The target is a YCII-related domain-containing protein from Mycoplasmatota, possibly a single domain of it. Its binding site is largely helical, with contributions from strands and loops, and mixes charged side chains with hydrophobic ones.

Target sequence: MKTFIYQLKLDPRLYDNHAWTDEGKKAVECHYIRLKEDFEKGIIIHVGRTEDPTYDGFGIVVFNALSIEEAKAYMLDDPAVKGGQMTAKVFPYKQAFHQ

Starting antibody Fv: VH: EVKLVESGEGLVKPGGSLKLSCAASGFTFSDYYMSWVRQTPEKRLDWVAYIRGAPGLSYYADTVKGRFTISRDNARNTLYLQMSSLKSEDTAMYYCTRQNVEDDQLVMDVWGTGTTVTVSS VL: DIVMTQSQKFMSTSVGDRVSVTCKASQNVNNYLAWYQQKSGQSPKVVIYSISNRFSGVPDRFTGSGSGTDFTLTISNVQSEDLAEYFCHQDYGTPRTFGGGTKLEIK

Here is the predicted structure of the unmutated complex.
Amino acid sequence: MKTFIYQLKLDPRLYDNHAWTDEGKKAVECHYIRLKEDFEKGIIIHVGRTEDPTYDGFGIVVFNALSIEEAKAYMLDDPAVKGGQMTAKVFPYKQAFHQ
Amino acid sequence: EVKLVESGEGLVKPGGSLKLSCAASGFTFSDYYMSWVRQTPEKRLDWVAYIRGAPGLSYYADTVKGRFTISRDNARNTLYLQMSSLKSEDTAMYYCTRQNVEDDQLVMDVWGTGTTVTVSS
Amino acid sequence: DIVMTQSQKFMSTSVGDRVSVTCKASQNVNNYLAWYQQKSGQSPKVVIYSISNRFSGVPDRFTGSGSGTDFTLTISNVQSEDLAEYFCHQDYGTPRTFGGGTKLEIK
């Protein structure tokens, strides 16, 4: 088992509150629920996001997978990525220090 | 050659159990999500379940949740479907499939030959 | 569940013709739309993914089009080996779902 991170960026258009749709809000809600459930199952090590209200903000998902290919499949299955509210990139990741 | 071969066909009575296997070859099995898709006698395709390469995460169609268990043995390159509390509507040809990333989209790019499950009194 | 509807259960055509198979999703599936071909006695295989991308080895006469909820698989210059059933499939929502199929018959 190896550690990976995927970084999430909100689509720049969604920093305008008028650009949100009900479908988009639901996709982000499903994204949150999925991450919470997978964290509770021990698959995810850490989920967080910046609290910066600007488009410099980002989120992260630190998780375990067997390979980069398997990790990429997990990222691509994210409801907010599929819905287009967020873009994402996955990387091999080393946890140097953690509590 | 990438190849998937199902086995475990059977005729069972309602309430019975059956375990299907899928032998994989020609690729690094643990790198791929695997799934089961079934085809009813009416030729309708129903997605049943998927499992990631790493253990601990699987998802089921509501119609089979609590009755079917998808699992894998990465050392043996084998996917399984344990079926219990079988119903007549579970009668189908069961295919295992490989999920591959094509241009950032998951695609069922390899299908097995299928194995038949018949549930009748 | 996202319902995928293929309104034509059967279509008949001749070699050399152009035929279009349609698929309608009950909600927006973005570009998570694929087409599967199943010949008699065989397992399905993917021919189109992401609405319009041909899978490796699929002839140029297969084209996919559409957006959002309305999708079309077009086969130009139909050949006898195109005799099959065609299914649309969405991988946007959970559960993943297939259309009911369209059987293409070739005279």

Numbering is sequential along each chain; binder residues are marked VH or VL, and unmarked residues belong to the target. All structures and binding effects here come from prediction, not laboratory measurement. Each mutant is built on and compared with the reference, the best design so far, and its mutations are discarded unless it takes over that role.

The first mutant is VH V101I + VH D104N. Both original residues rest against L76, and the aspartate forms a salt bridge with K72. Under these mutations, the interface is predicted to become stronger, and the mutant becomes the reference. The isoleucine spans K72, A73 and L76, while the asparagine hydrogen-bonds to K72 and stays against L76. Fuller nonpolar coverage of this helix plausibly helps, although the two effects are not separated.

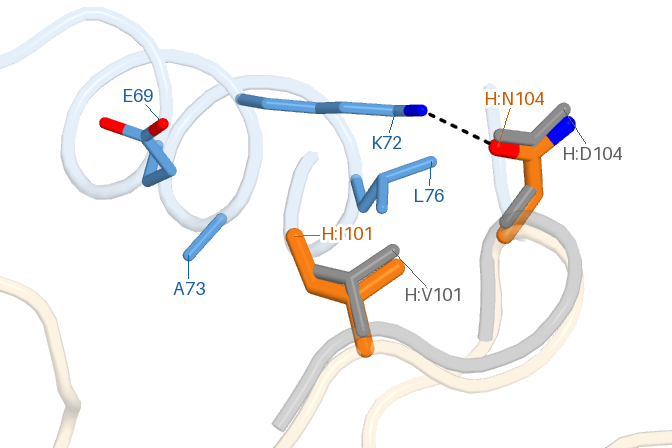
VH V101I + VH D104N near K72, A73 and L76, with old side chains gray, new ones orange and target residues blue. These views use one predicted model apiece and draw its polar contacts as dashes; only those that persist from model to model count as bonds in the text.

VH Y59L + VH I101L + VH N104Y alters those same CDR-H3 contacts and a tyrosine that grazes D38. The complex is likely far looser than with the reference. No reliable pose emerges, so contacts cannot explain the result.

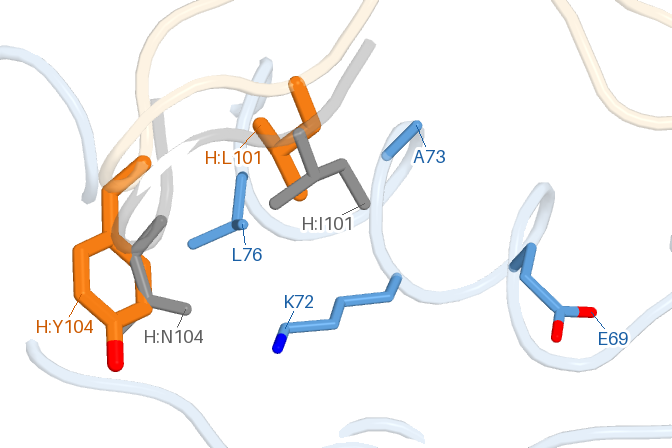
VH I101L + VH N104Y beside E69, K72, A73 and L76.

VH S58Q + VH Q99H changes residues with no consistent target contact. The computed outcome is positive for binding, and both mutations enter the reference. The glutamine only brushes K41 and the histidine makes no lasting contact, leaving the gain unexplained.

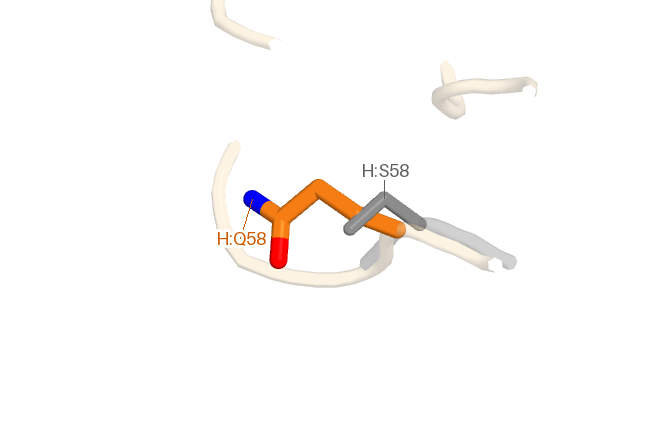
VH S58Q, with no target residue near enough to be drawn.

VH Y33L + VL D91N replaces a tyrosine lying against A73 and an aspartate that binds K82 through both a salt bridge and a backbone hydrogen bond. When modeled, the complex is essentially unaffected. The leucine loses the A73 contact and the asparagine keeps only the backbone bond, suggesting that the ring and the charge are dispensable.

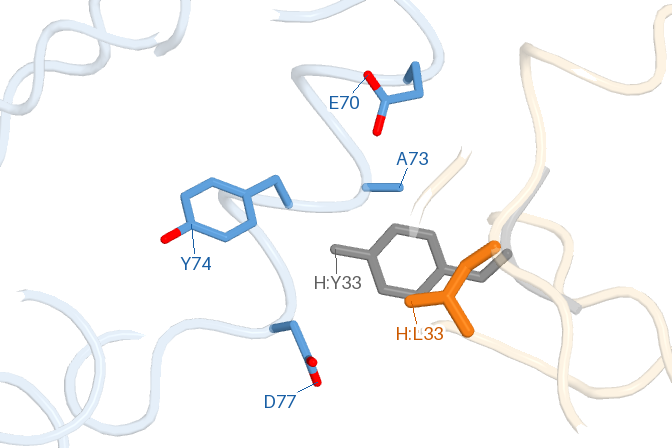
VH Y33L near E70, A73, Y74 and D77.

In VH D31E + VH G53D + VL N28A, the original aspartate hydrogen-bonds to S67 and touches E69, the glycine backbone bonds to E70, and the asparagine skims E23. The predicted verdict is a severely impaired binder. The S67 bond disappears, and VH D53 gains contacts with A65 and L66 but sits close to the like-charged E70. Neighboring VH R52 and VH A54 lose their hydrogen bonds to N64 and E70, so a side chain at VH 53 may displace the loop.

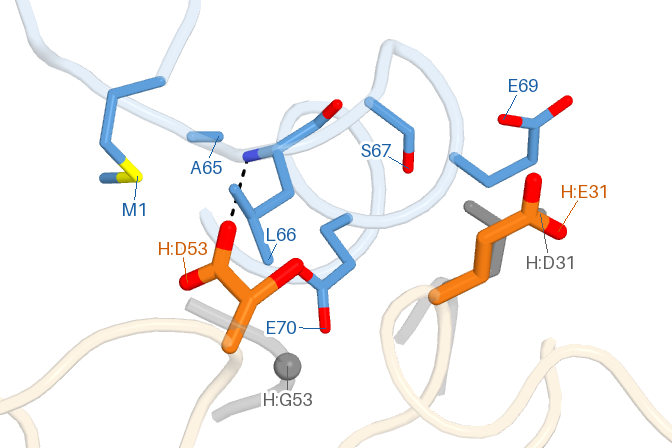
VH G53D + VH D31E among L66, S67, E69 and E70.

VH I101P + VH L106I exchanges the isoleucine covering K72, A73 and L76 and a leucine touching A73. The interface is expected to become much weaker. VH I106 reaches both A73 and L76, but the proline retains only a glancing contact with L76. Lost coverage or a constrained CDR-H3 backbone could be responsible.

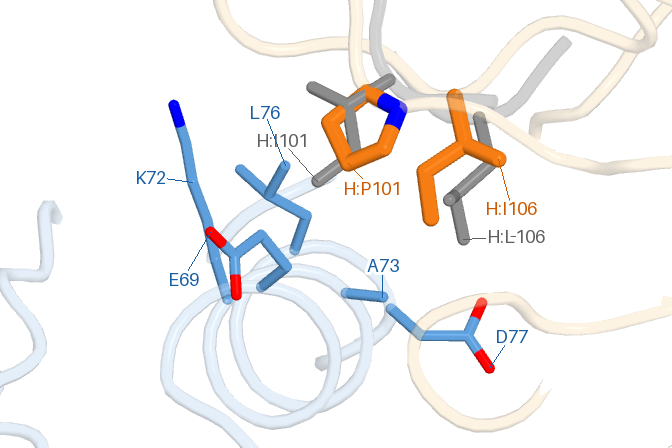
VH I101P + VH L106I facing K72, A73 and L76.

VH G53R + VL N28D + VL Y32L affects the glycine bonded to E70, the asparagine at the edge of E23 and a tyrosine lying against K82. The complex is likely far looser than with the reference. The pose is too uncertain to interpret, although the result is compatible with limited room at VH 53.

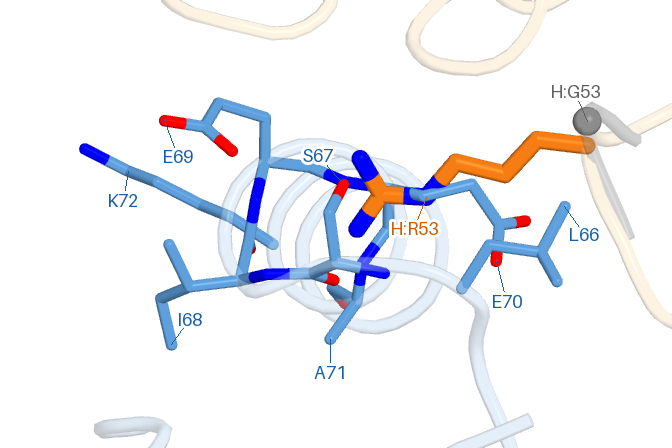
VH G53R, superposed on the earlier design's pose, near L66, S67, E69 and E70.

VH N100G + VL D91N changes an asparagine without steady target contact and, again, the aspartate paired with K82. The computed outcome is flat for binding. The glycine makes no regular contact, and VL N91 keeps the backbone bond, further evidence that this salt bridge contributes little.

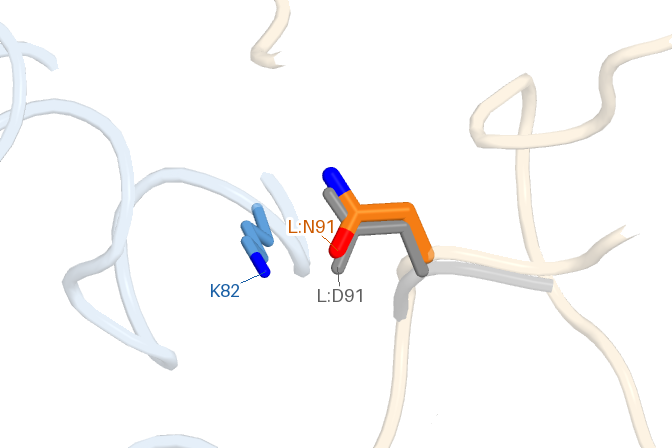
VL D91N beside K82.

VH R52L + VH G53Y replaces the glycine bonded to E70 and an arginine that pairs with E70, hydrogen-bonds to the N64 backbone and touches Y74. In the model, the complex is strongly destabilized. The leucine keeps only Y74. The tyrosine reaches M1, I43, L66 and E70, but VH A54 loses its hold on M1, L66 and E70. Added hydrophobic contact apparently cannot replace the loop's polar network.

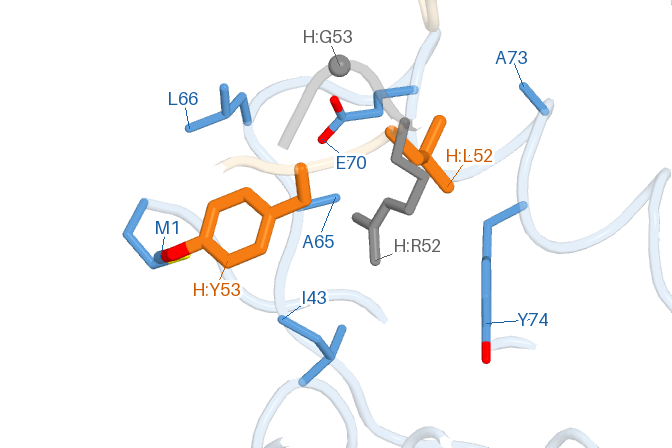
VH R52L + VH G53Y among M1, I43, L66, E70 and Y74.

VL N30H + VL D91Y alters the aspartate at K82 and an asparagine hydrogen-bonded to the backbones of K82 and G83. The verdict is a much poorer predicted binder. The histidine bonds to E23 instead and merely touches G83, while the tyrosine keeps the backbone bond to K82. VH contacts also rearrange, with VH A54 losing its bond to E70. Since VL 91 tolerates losing its charge, added bulk or the lost VL N30 bonds are likelier causes.

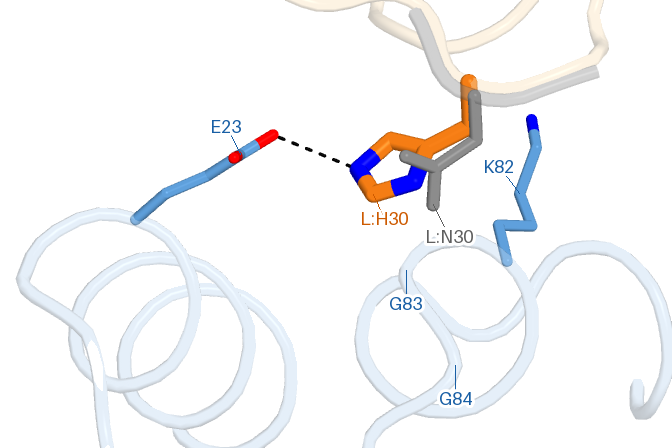
VL N30H near E23, K82, G83 and G84.

VH Y33L + VL Y32S removes the rings lying against A73 and K82, respectively. The interface is predicted to become weaker. The leucine only grazes D77, and the serine scarcely reaches K82. Because VH Y33L is tolerated in an earlier mutant, suspicion falls on the loss of the VL ring along the lysine.

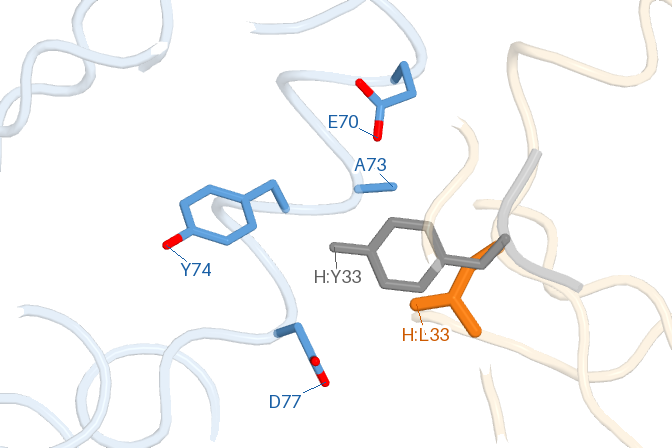
VH Y33L beside E70, A73, Y74 and D77.

VH S30Y + VH L106R replaces a serine in marginal contact with L66 and E70 and the leucine on A73. The complex is likely looser than with the reference. The tyrosine meets L66 and the arginine forms a salt bridge with D77, but VH I101 loses K72 and L76, and VH N104 loses its bond to K72. The new ion pair may come at the expense of the CDR-H3 fit.

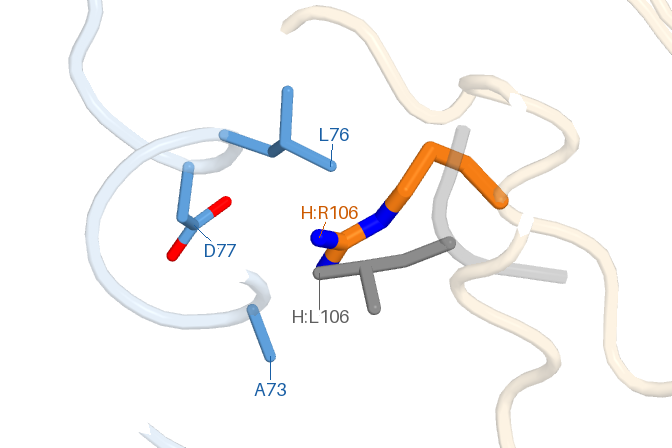
VH L106R near A73, L76 and D77.

VH A54H + VL Y32L changes the tyrosine on K82 and an alanine that touches M1 and L66 while bonding to E70 through its backbone. The computed outcome is negative for binding. Both replacements preserve these contacts, so the cause is unclear.

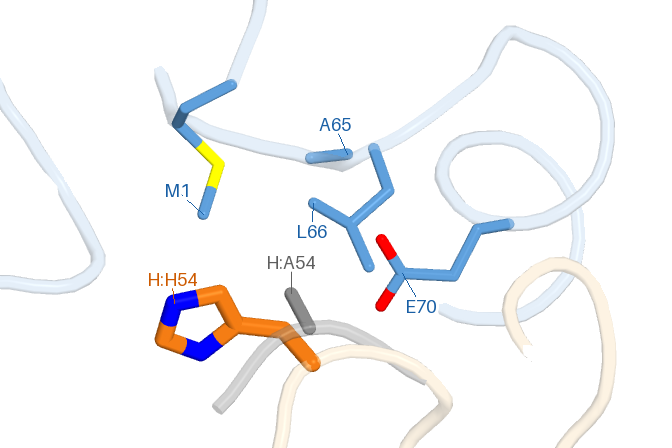
VH A54H beside M1, A65, L66 and E70.

In VH I101E + VL N28H + VL Y92D, the original residues respectively cover K72, A73 and L76, skim E23, and lie against K82 and G83. When modeled, the complex is greatly destabilized. The glutamate pairs with K72 but gives up A73 and L76, the histidine settles against E23, and the aspartate hardly reaches K82 and G83. Trading nonpolar surface for charge is a plausible cause.

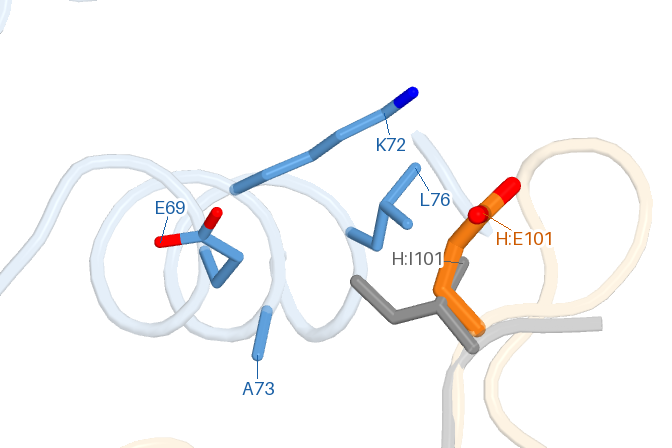
VH I101E facing E69, K72, A73 and L76.

VH Y32H + VH Y33L + VH Y59R replaces three tyrosines: the first has no steady contact, the second touches A73, and the third brushes R34 and D38. The prediction is an improved binder, which becomes the reference. Neither VH H32 nor VH L33 engages the target consistently, whereas VH R59 forms a salt bridge with D38 despite the nearby positive charges of R34 and K41. That bridge may explain the gain, but no mutant isolates it.

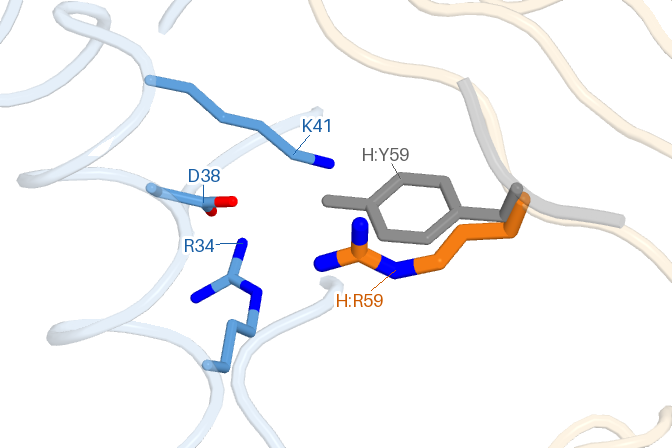
VH Y59R among R34, D38 and K41.

VH R52H + VL N28H changes the arginine engaging N64, E70 and Y74 and the asparagine now resting against E23. The interface is expected to become weaker. VL H28 adds a hydrogen bond to E23, but VH H52 keeps only Y74, and VH A54 loses L66. The shorter, mostly neutral histidine probably cannot reproduce the arginine's polar contacts.

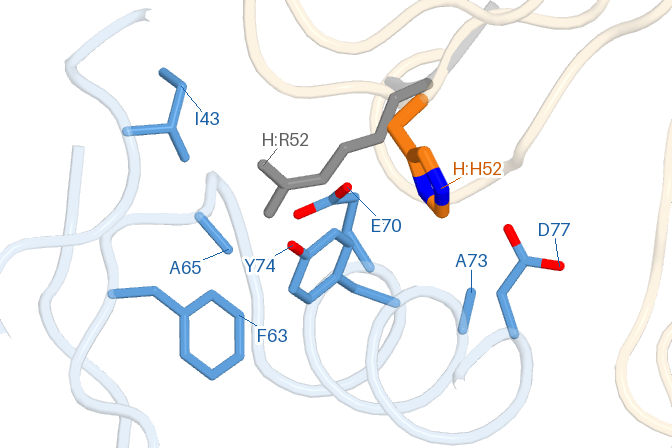
VH R52H near A65, E70, A73 and Y74.

VH D31W + VH Y50K + VH R52W replaces that arginine, the aspartate bonded to S67 and a tyrosine hydrogen-bonded to D77. The complex is likely far looser than with the reference. VH W31 lies against S67 and E69, and VH W52 against E70, Y74 and D77, without the former polar bonds. The lysine pairs with D77, while VL R96 loses its own bridge to that residue. The larger rings seem a poor substitute for directional interactions.

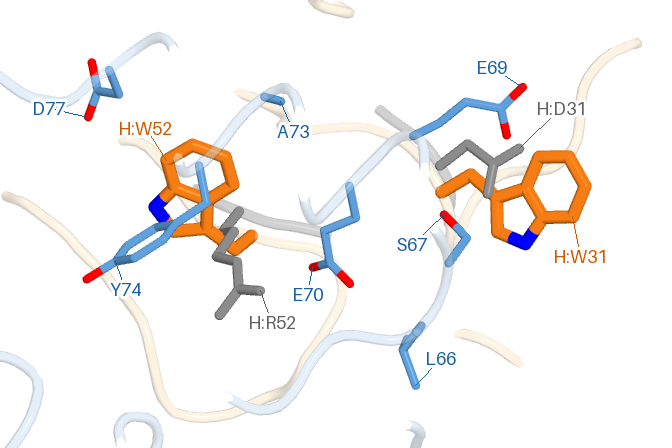
VH R52W + VH D31W near S67, E69, E70, Y74 and D77.

The best design overall is VH Y32H + VH Y33L + VH S58Q + VH Y59R + VH Q99H + VH V101I + VH D104N, with VL unchanged. It has a confidently modeled interface and is predicted to bind far better than the starting Fv.

Final sequence: VH: EVKLVESGEGLVKPGGSLKLSCAASGFTFSDHLMSWVRQTPEKRLDWVAYIRGAPGLQRYADTVKGRFTISRDNARNTLYLQMSSLKSEDTAMYYCTRHNIEDNQLVMDVWGTGTTVTVSS VL: DIVMTQSQKFMSTSVGDRVSVTCKASQNVNNYLAWYQQKSGQSPKVVIYSISNRFSGVPDRFTGSGSGTDFTLTISNVQSEDLAEYFCHQDYGTPRTFGGGTKLEIK

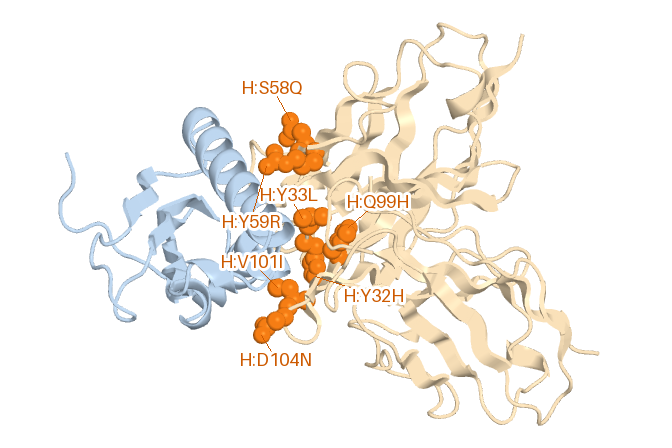
The whole final complex, with the target pale blue, the binder pale orange and side chains that differ from the start as orange spheres.

Although mutations are never tested singly, the predictions favor a consistent arrangement. CDR-H2 carries arginine at VH 52 for E70 and the N64 backbone, followed by glycine and alanine, whose backbones bond to E70. In CDR-H3, isoleucine at VH 101 and leucine at VH 106 cover the helix around A73, with asparagine at VH 104 bonding to K72. The best design also places arginine at VH 59 opposite D38, and retains VH D31 at S67 and both VH Y50 and VL R96 at D77. Around K82 and G83, the predictions favor tyrosines at VL 32 and VL 92 and asparagine at VL 30, while VL 91 accepts aspartate or asparagine. They disfavor side chains at VH 53, replacement of VH R52, proline at VH 101, and new salt bridges bought at the cost of existing nonpolar contacts.